The target is a DUF4387 domain-containing protein from Pseudomonadota.

Target sequence: MSKLGDIAVKVRSKNAGPFWLTVDIFCGTPAVFSQVCGSITSDRVAVLFKADPAVVDRYEMPSLNVLKLSLPRPAIQGTREDRDMHGASFAALVAELDV

Starting nanobody sequence: EVQLLESGGGEVQPGGSLRLSCAASGFTFSLATLSWYRQAPGKQREWVSTIRVKGYTRYAESVKGRFTISRDNAKNTLYLQMSSLRAEDTAVYYCAAWDMLIIDDDDGDGDDAHYWGQGTLVTVKP

Folding the sequences together gives this model.
Amino acid sequence: MSKLGDIAVKVRSKNAGPFWLTVDIFCGTPAVFSQVCGSITSDRVAVLFKADPAVVDRYEMPSLNVLKLSLPRPAIQGTREDRDMHGASFAALVAELDV
Amino acid sequence: EVQLLESGGGEVQPGGSLRLSCAASGFTFSLATLSWYRQAPGKQREWVSTIRVKGYTRYAESVKGRFTISRDNAKNTLYLQMSSLRAEDTAVYYCAAWDMLIIDDDDGDGDDAHYWGQGTLVTVKP
């Protein structure tokens, strides 16, 4: 089994407004895109970020071989997620998921 | 070309109500996260409310219970229903959009909305 970050071309996260993030998974080929879309579900991402799966927006973009996810930022005071980190750290968490 | 055009601002007495509109064109409105911001004279712009693609809403604490954000995807229009207005609500109100179909480069501007309106002035008289 492989980590997402080892098979995707790139995993990137950015803030999307004051309380939201996006994560873009650049798969590079249709084959990797299919594999990633079959494995990386809203449920898995919600568990990772301790969010409700219903608030995870998921967009498959097959013409670009990109899977985009959008979800609320965790609002956890006094945790390591409360460090002055830009949205890029969330991509690192997603990249560690087993595919 | 993308446009966000706010309207509905004006003068109102304390305790009054106004409904702001933001007419959008040039992007896929139904796949955008939309927000209202406001800027009082001499102050920094502050977030007011957000409505996501699936309709989930959030509000700044200062407006919670008094303002209602909504969207009409058939009309490509974002709304802000404001009630129980107070003098501290006086500001220029802006709509903002994050287009979920945009794949951003690594340019470091991830916190800024993709599109902004020109603003509409709301004045709550003392």

Every binding outcome here, like every structure, comes from computational prediction rather than measurement.

In trial 1, the Y56→L + R58→Y variant is predicted to bind about as strongly as the starting design. In CDR2, L56 still touches target V55 but gives up the tyrosine's packing and hydrogen bond with target A54. Y58 stays against target W20 and loses target F19. These lost contacts appear dispensable in this pairing, but the starting design remains the running best.

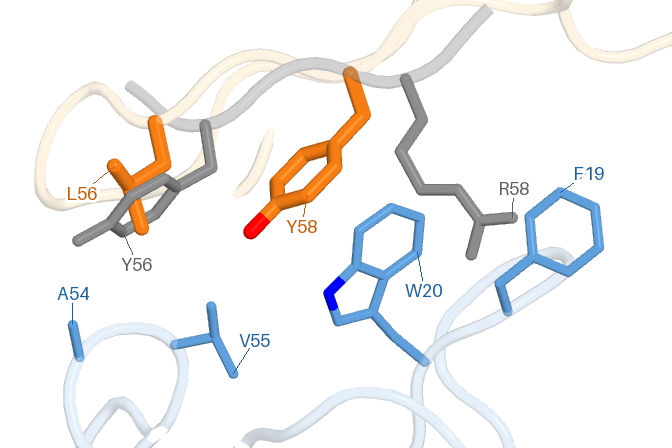
Y56→L + R58→Y, with old side chains in gray, new ones in orange, and target F19, W20, A54 and V55 in blue. Each close-up shows one of several predicted models, with close polar atoms joined by dashes; the text follows the consensus of the predictions, so the two can differ.

Trial 2 introduces W98→Y + D112→E, which is predicted to make the interaction stronger relative to the running best. In CDR3, the smaller Y98 keeps target A16 but leaves target G17. The longer E112 now reaches G17, whereas aspartate had no steady contact. Binder L101 gains target M61, while CDR2 loses hydrogen bonds to the backbone of target A54 and V55. A better CDR3 fit may outweigh those losses, though neither substitution is isolated. Both are carried forward.

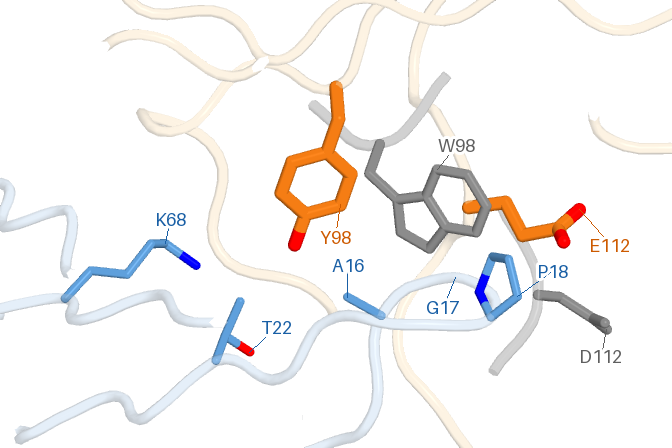
W98→Y + D112→E beside target A16, G17, P18, T22 and K68.

In trial 3, introducing Y56→M into the binder lowers its predicted affinity. Methionine keeps target V55 and adds target W20, but binder K54 loses its hydrogen bond to the backbone of target V56, and binder L101 leaves target M61. Loss of the aromatic ring is an incomplete explanation, since leucine is tolerated here in the pair from trial 1.

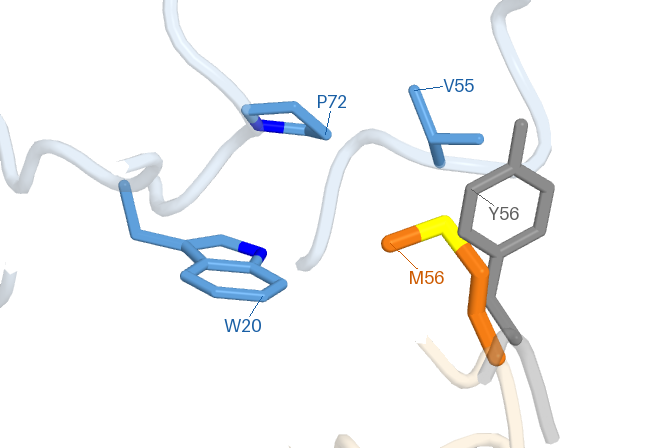
Y56→M beside target W20, V55 and P72.

After R52→Y + K54→I in trial 4, the binder is expected to bind more loosely. R52 in CDR2 forms a salt bridge with target D57, hydrogen-bonds to target S70 and rests against target W20; tyrosine keeps only the W20 contact. I54 touches target V55 but lacks lysine's bond to the backbone of target V56. The polar groups on these strands may be left poorly paired, although the cost cannot be assigned to either substitution.

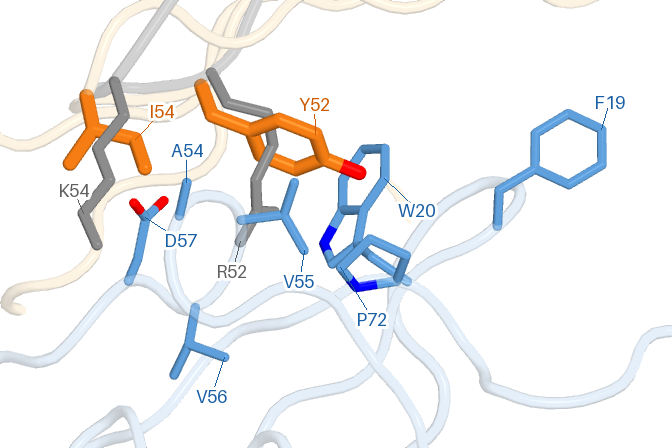
R52→Y + K54→I near target W20, V55, V56 and D57.

Trial 5 tests T33→R + M100→P + I103→L, and versus the running best this variant is predicted to be the weaker binder. Unlike threonine, R33 in CDR1 reaches target W20 and S70. P100 keeps target Y59 and adds a backbone hydrogen bond to target K68, while L103 trades target F26 for L64 within a hydrophobic patch. Binder R52 loses its bond to the side chain of target S70, and binder Y98 leaves target A16. Any of the substitutions could be responsible.

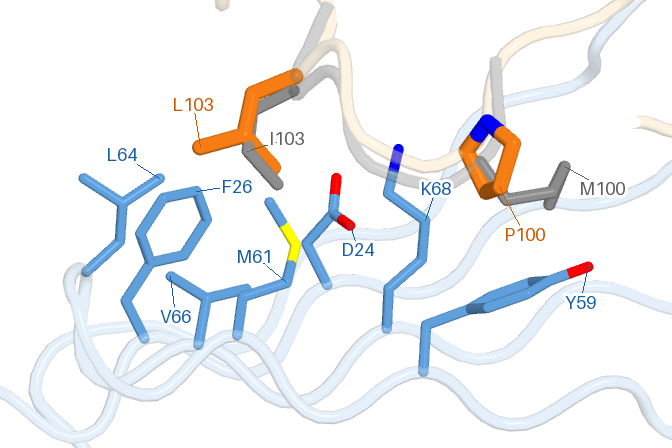
M100→P + I103→L among target F26, Y59, M61, L64, V66 and K68.

In trial 6, the T33→R variant is predicted to bind less strongly than the running best. Arginine again lies against target W20 and hydrogen-bonds to target S70, and binder R52 again loses its bond to that serine's side chain. Binder Y56 and R58 also release target V55 and F19, respectively. The repeated pattern suggests that R33 competes for a site R52 already occupies.

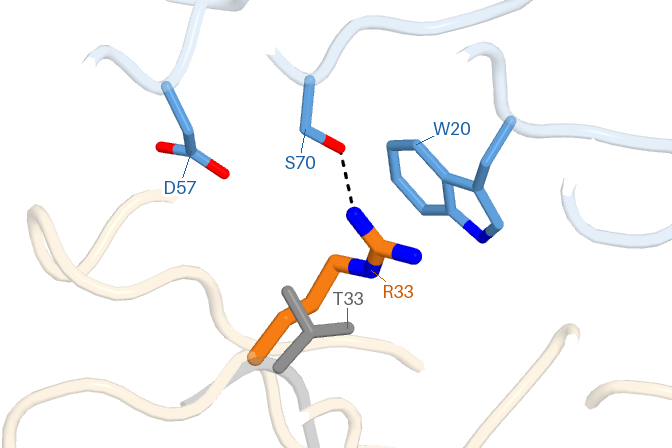
T33→R beside target W20, D57 and S70.

Relative to the running best, D104→S in trial 7 makes the modelled interaction weaker. This CDR3 position exchanges a backbone hydrogen bond to target R12 for a hydrogen bond to target K14. Binder D105 gains a salt bridge with target K10, but binder D106 loses its backbone bond to target K14. The loop may depend on its backbone attachment to this strand.

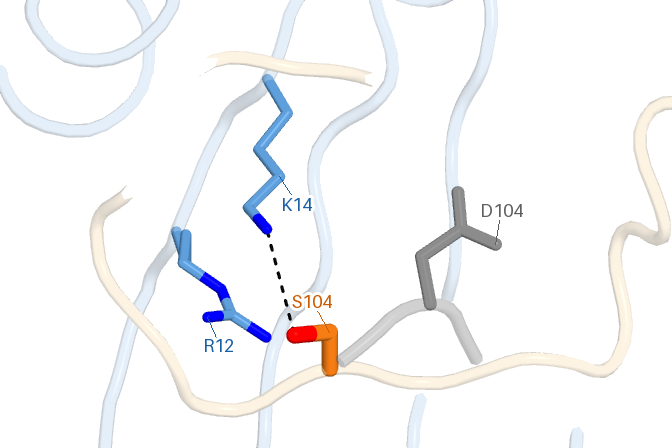
D104→S beside target R12 and K14.

In trial 8, introducing V53→S + L101→I + D104→I lowers the binder's expected affinity. S53 replaces nonpolar contact with target Y59 by a hydrogen bond, I101 only grazes target M61, and I104 preserves the backbone bond to target R12. Binder T50 and I102 lose target W20 and K68, respectively. Poorer hydrophobic packing is a plausible cause, but the individual effects are unresolved.

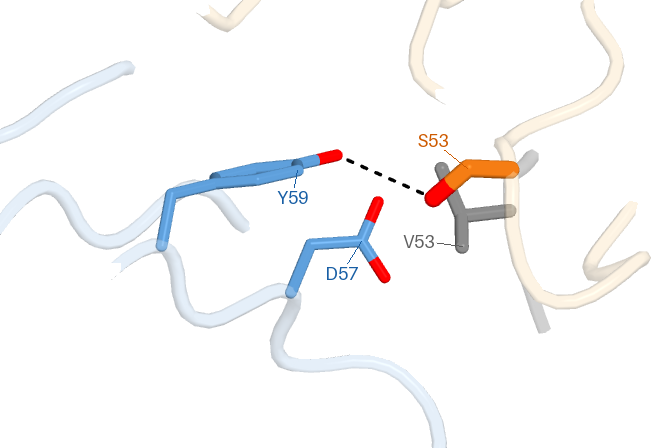
V53→S beside target D57 and Y59.

After R52→N in trial 9, the binder is expected to bind about as before. Asparagine gives up the salt bridge with target D57 and the bonds to target S70. It still touches target W20, however, and hydrogen-bonds to D57 and the backbone of target V55, while binder V53 also engages D57. This alternative polar network seems to compensate, so a positive charge may be unnecessary here. The running best keeps R52.

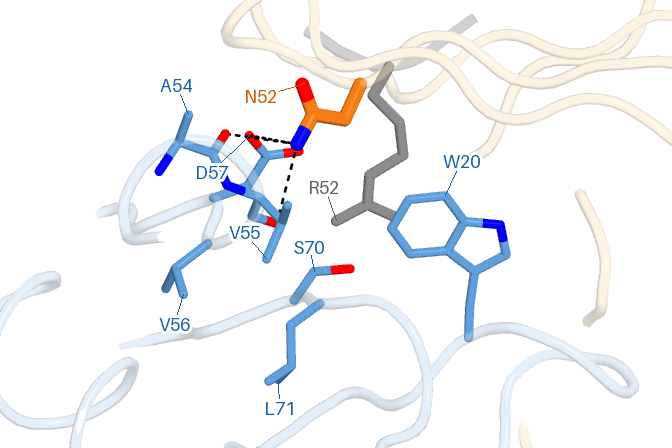
R52→N among target W20, V55, D57 and S70.

Versus the running best, the R58→K variant of trial 10 is modelled as an about equally good binder. Lysine retains the positive charge and the contact with target F19 but no longer reaches target W20, suggesting that this contact contributes little. The substitution is not kept.

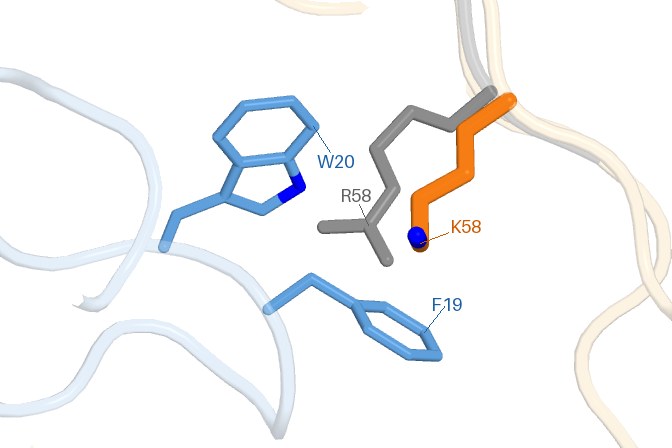
R58→K beside target F19 and W20.

In trial 11, the I103→Y + D106→K + G108→Y variant is predicted to bind far less strongly. Its placement on the target is too uncertain for new contacts to be assigned. Beforehand, binder I103 sits against target F26, M61 and V66, binder D106 forms salt bridges with target K10 and R12, and the backbone of binder G108 bonds to target K14. Crowding of the hydrophobic patch, charge repulsion and lost glycine flexibility could each contribute.

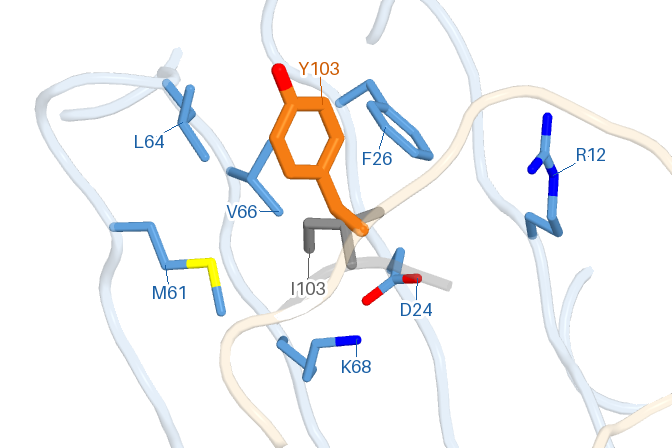
I103→Y with target F26, M61, L64 and V66.

Trial 12 introduces G108→D + D111→E + H114→L, which makes the computed interaction stronger relative to the running best. Where D111 only brushes target A16 and G17, the longer E111 lies against target N15 and hydrogen-bonds to the G17 backbone. D108 loses glycine's bond to target K14, and position 114 has no steady contact before or after. Binder Y98 also gains a bond to target G17, and binder M100 reaches target T22. Closer engagement around target N15 to G17 may explain the gain, which belongs to the set. All three are carried forward.

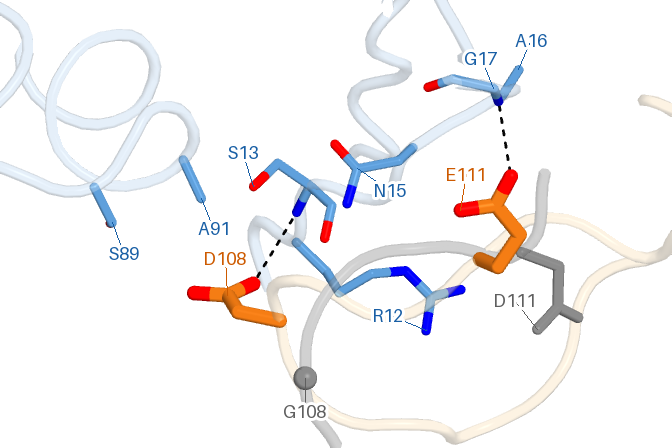
G108→D + D111→E near target R12, N15, A16 and G17, with the old binder laid onto the new pose.

In trial 13, introducing D104→S into the new running best leaves its predicted affinity about the same. Serine forfeits aspartate's salt bridges with target R12 and K14 but hydrogen-bonds to K14. Unlike in trial 7, the backbone bond to R12 survives, which may be why the same substitution is now tolerated. The running best keeps D104.

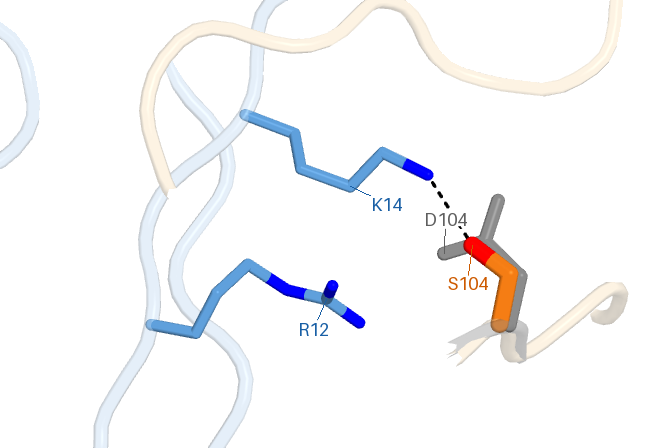
D104→S with target R12 and K14.

After R52→M + D104→S in trial 14, the binder is expected to bind much more loosely. S104 behaves as in trial 13, which points to R52→M as the main cause. Methionine touches target V55, L71 and P72, abandoning arginine's contacts with target W20, D57 and S70. Binder Y98 also loses its bond to target G17. Unlike asparagine, methionine presumably cannot build a replacement polar network.

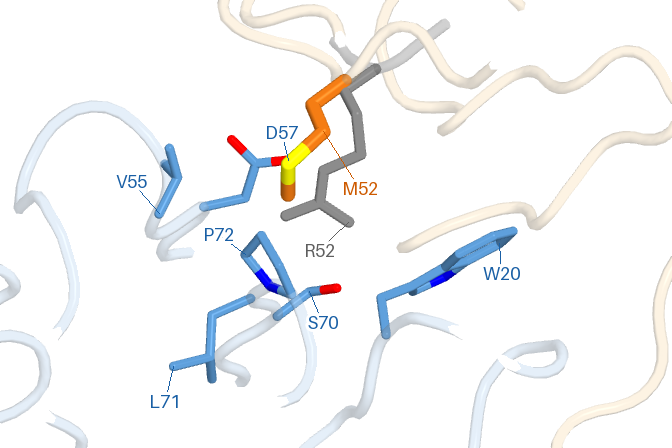
R52→M among target W20, V55, D57, S70, L71 and P72.

Versus the running best, the L34→H variant of trial 15 is predicted to be the stronger binder. Neither residue at this CDR1 position makes steady contact with the target, and no other contact changes, so the contacts do not explain the gain. An indirect effect on loop support is possible. H34 is carried forward.

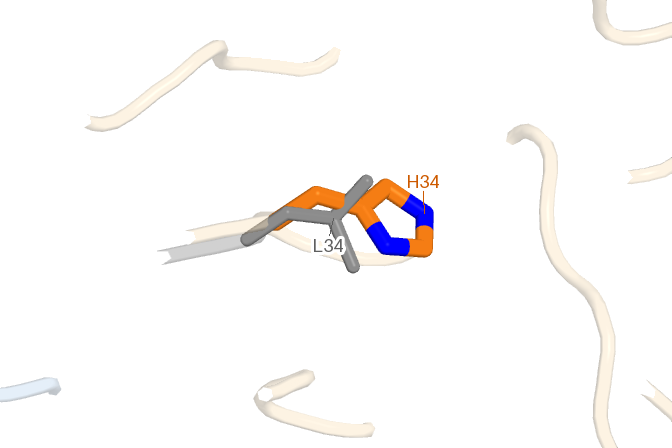
L34→H, with no target residue close enough to be drawn.

In trial 16, the G110→Q variant is computed to bind far less strongly. G110 in CDR3 forms a backbone-to-backbone hydrogen bond with target N15, whereas glutamine only skims target K14 and N15. Binder Y98 loses its bond to target G17, and binder Y56 leaves target W20. New salt bridges from binder D107 and D108 to target R12 and K14 do not compensate. Glycine may permit a backbone shape or close approach that glutamine hinders.

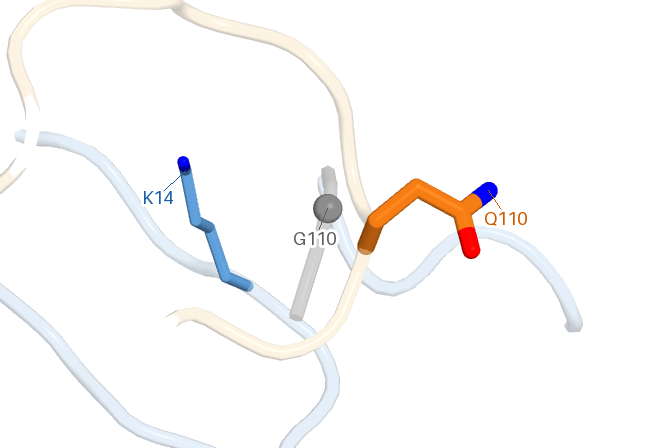
G110→Q beside target K14.

Trial 17 tests R52→M + L101→W, which makes the predicted interaction much weaker relative to the running best. M52 touches target W20, V55 and D57 but lacks the salt bridge and the hydrogen bonds to target S70. The bulkier W101 keeps target M61 and loses target Y59, while binder Y98 separates from target G17. The result is consistent with trial 14, although tryptophan may add its own cost.

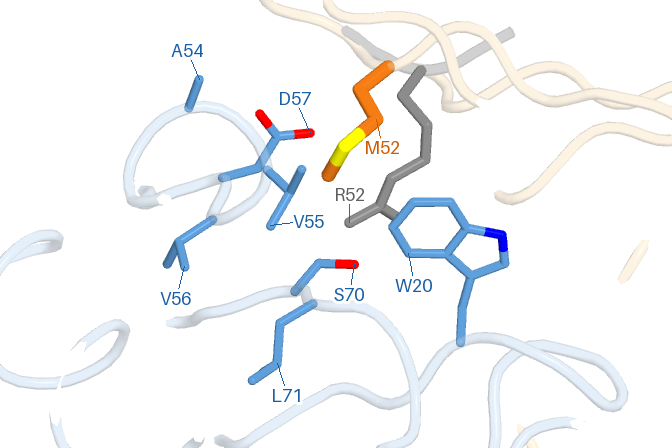
R52→M among target W20, V55, D57 and S70.

The overall best is the design from trial 15, carrying L34→H + W98→Y + G108→D + D111→E + D112→E + H114→L. It is predicted to bind far better than the starting design, with moderate confidence in the modelled interface.

Final sequence: EVQLLESGGGEVQPGGSLRLSCAASGFTFSLATHSWYRQAPGKQREWVSTIRVKGYTRYAESVKGRFTISRDNAKNTLYLQMSSLRAEDTAVYYCAAYDMLIIDDDDDDGEEALYWGQGTLVTVKP

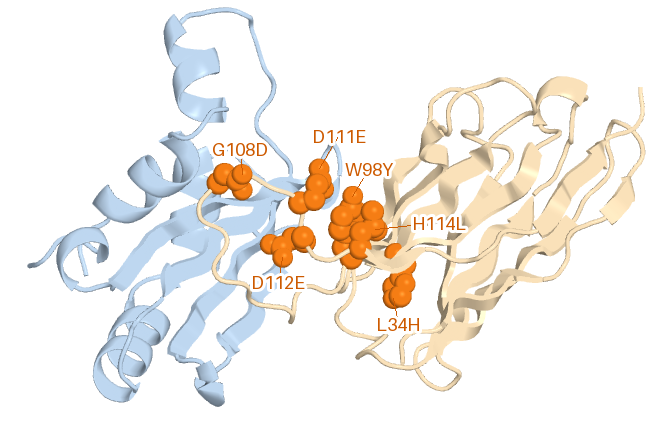
The whole final complex, with the target in pale blue, the binder in pale orange and side chains that differ from the start as orange spheres.

The predictions favor a binder that holds this target mainly through CDR2 and CDR3. In CDR2, position 52 needs a side chain that can rest against target W20 while bonding to target D57, as arginine and asparagine do. Position 58 is more permissive and accepts lysine. In CDR3, the nonpolar M100, L101 and I103 cover target F26, Y59, M61, L64 and V66, and the acidic D104 and D107 pair with target K10, R12 and K14. The favored arrangement around target N15 to G17 combines binder Y98, glycine at 110 and glutamates at 111 and 112. E112 also forms a salt bridge with target K68, despite lying near the like charge of target D24. Away from the interface, histidine is favored over leucine at binder position 34.

The predictions disfavor methionine at binder position 52 or 56, arginine at 33 and glutamine at 110. They also disfavor combining bulky aromatics at 103 and 108 with a positive charge at 106. Added contacts appear to be a poor trade when they disturb the polar network at position 52 or the CDR3 backbone bonds along target R12 to N15.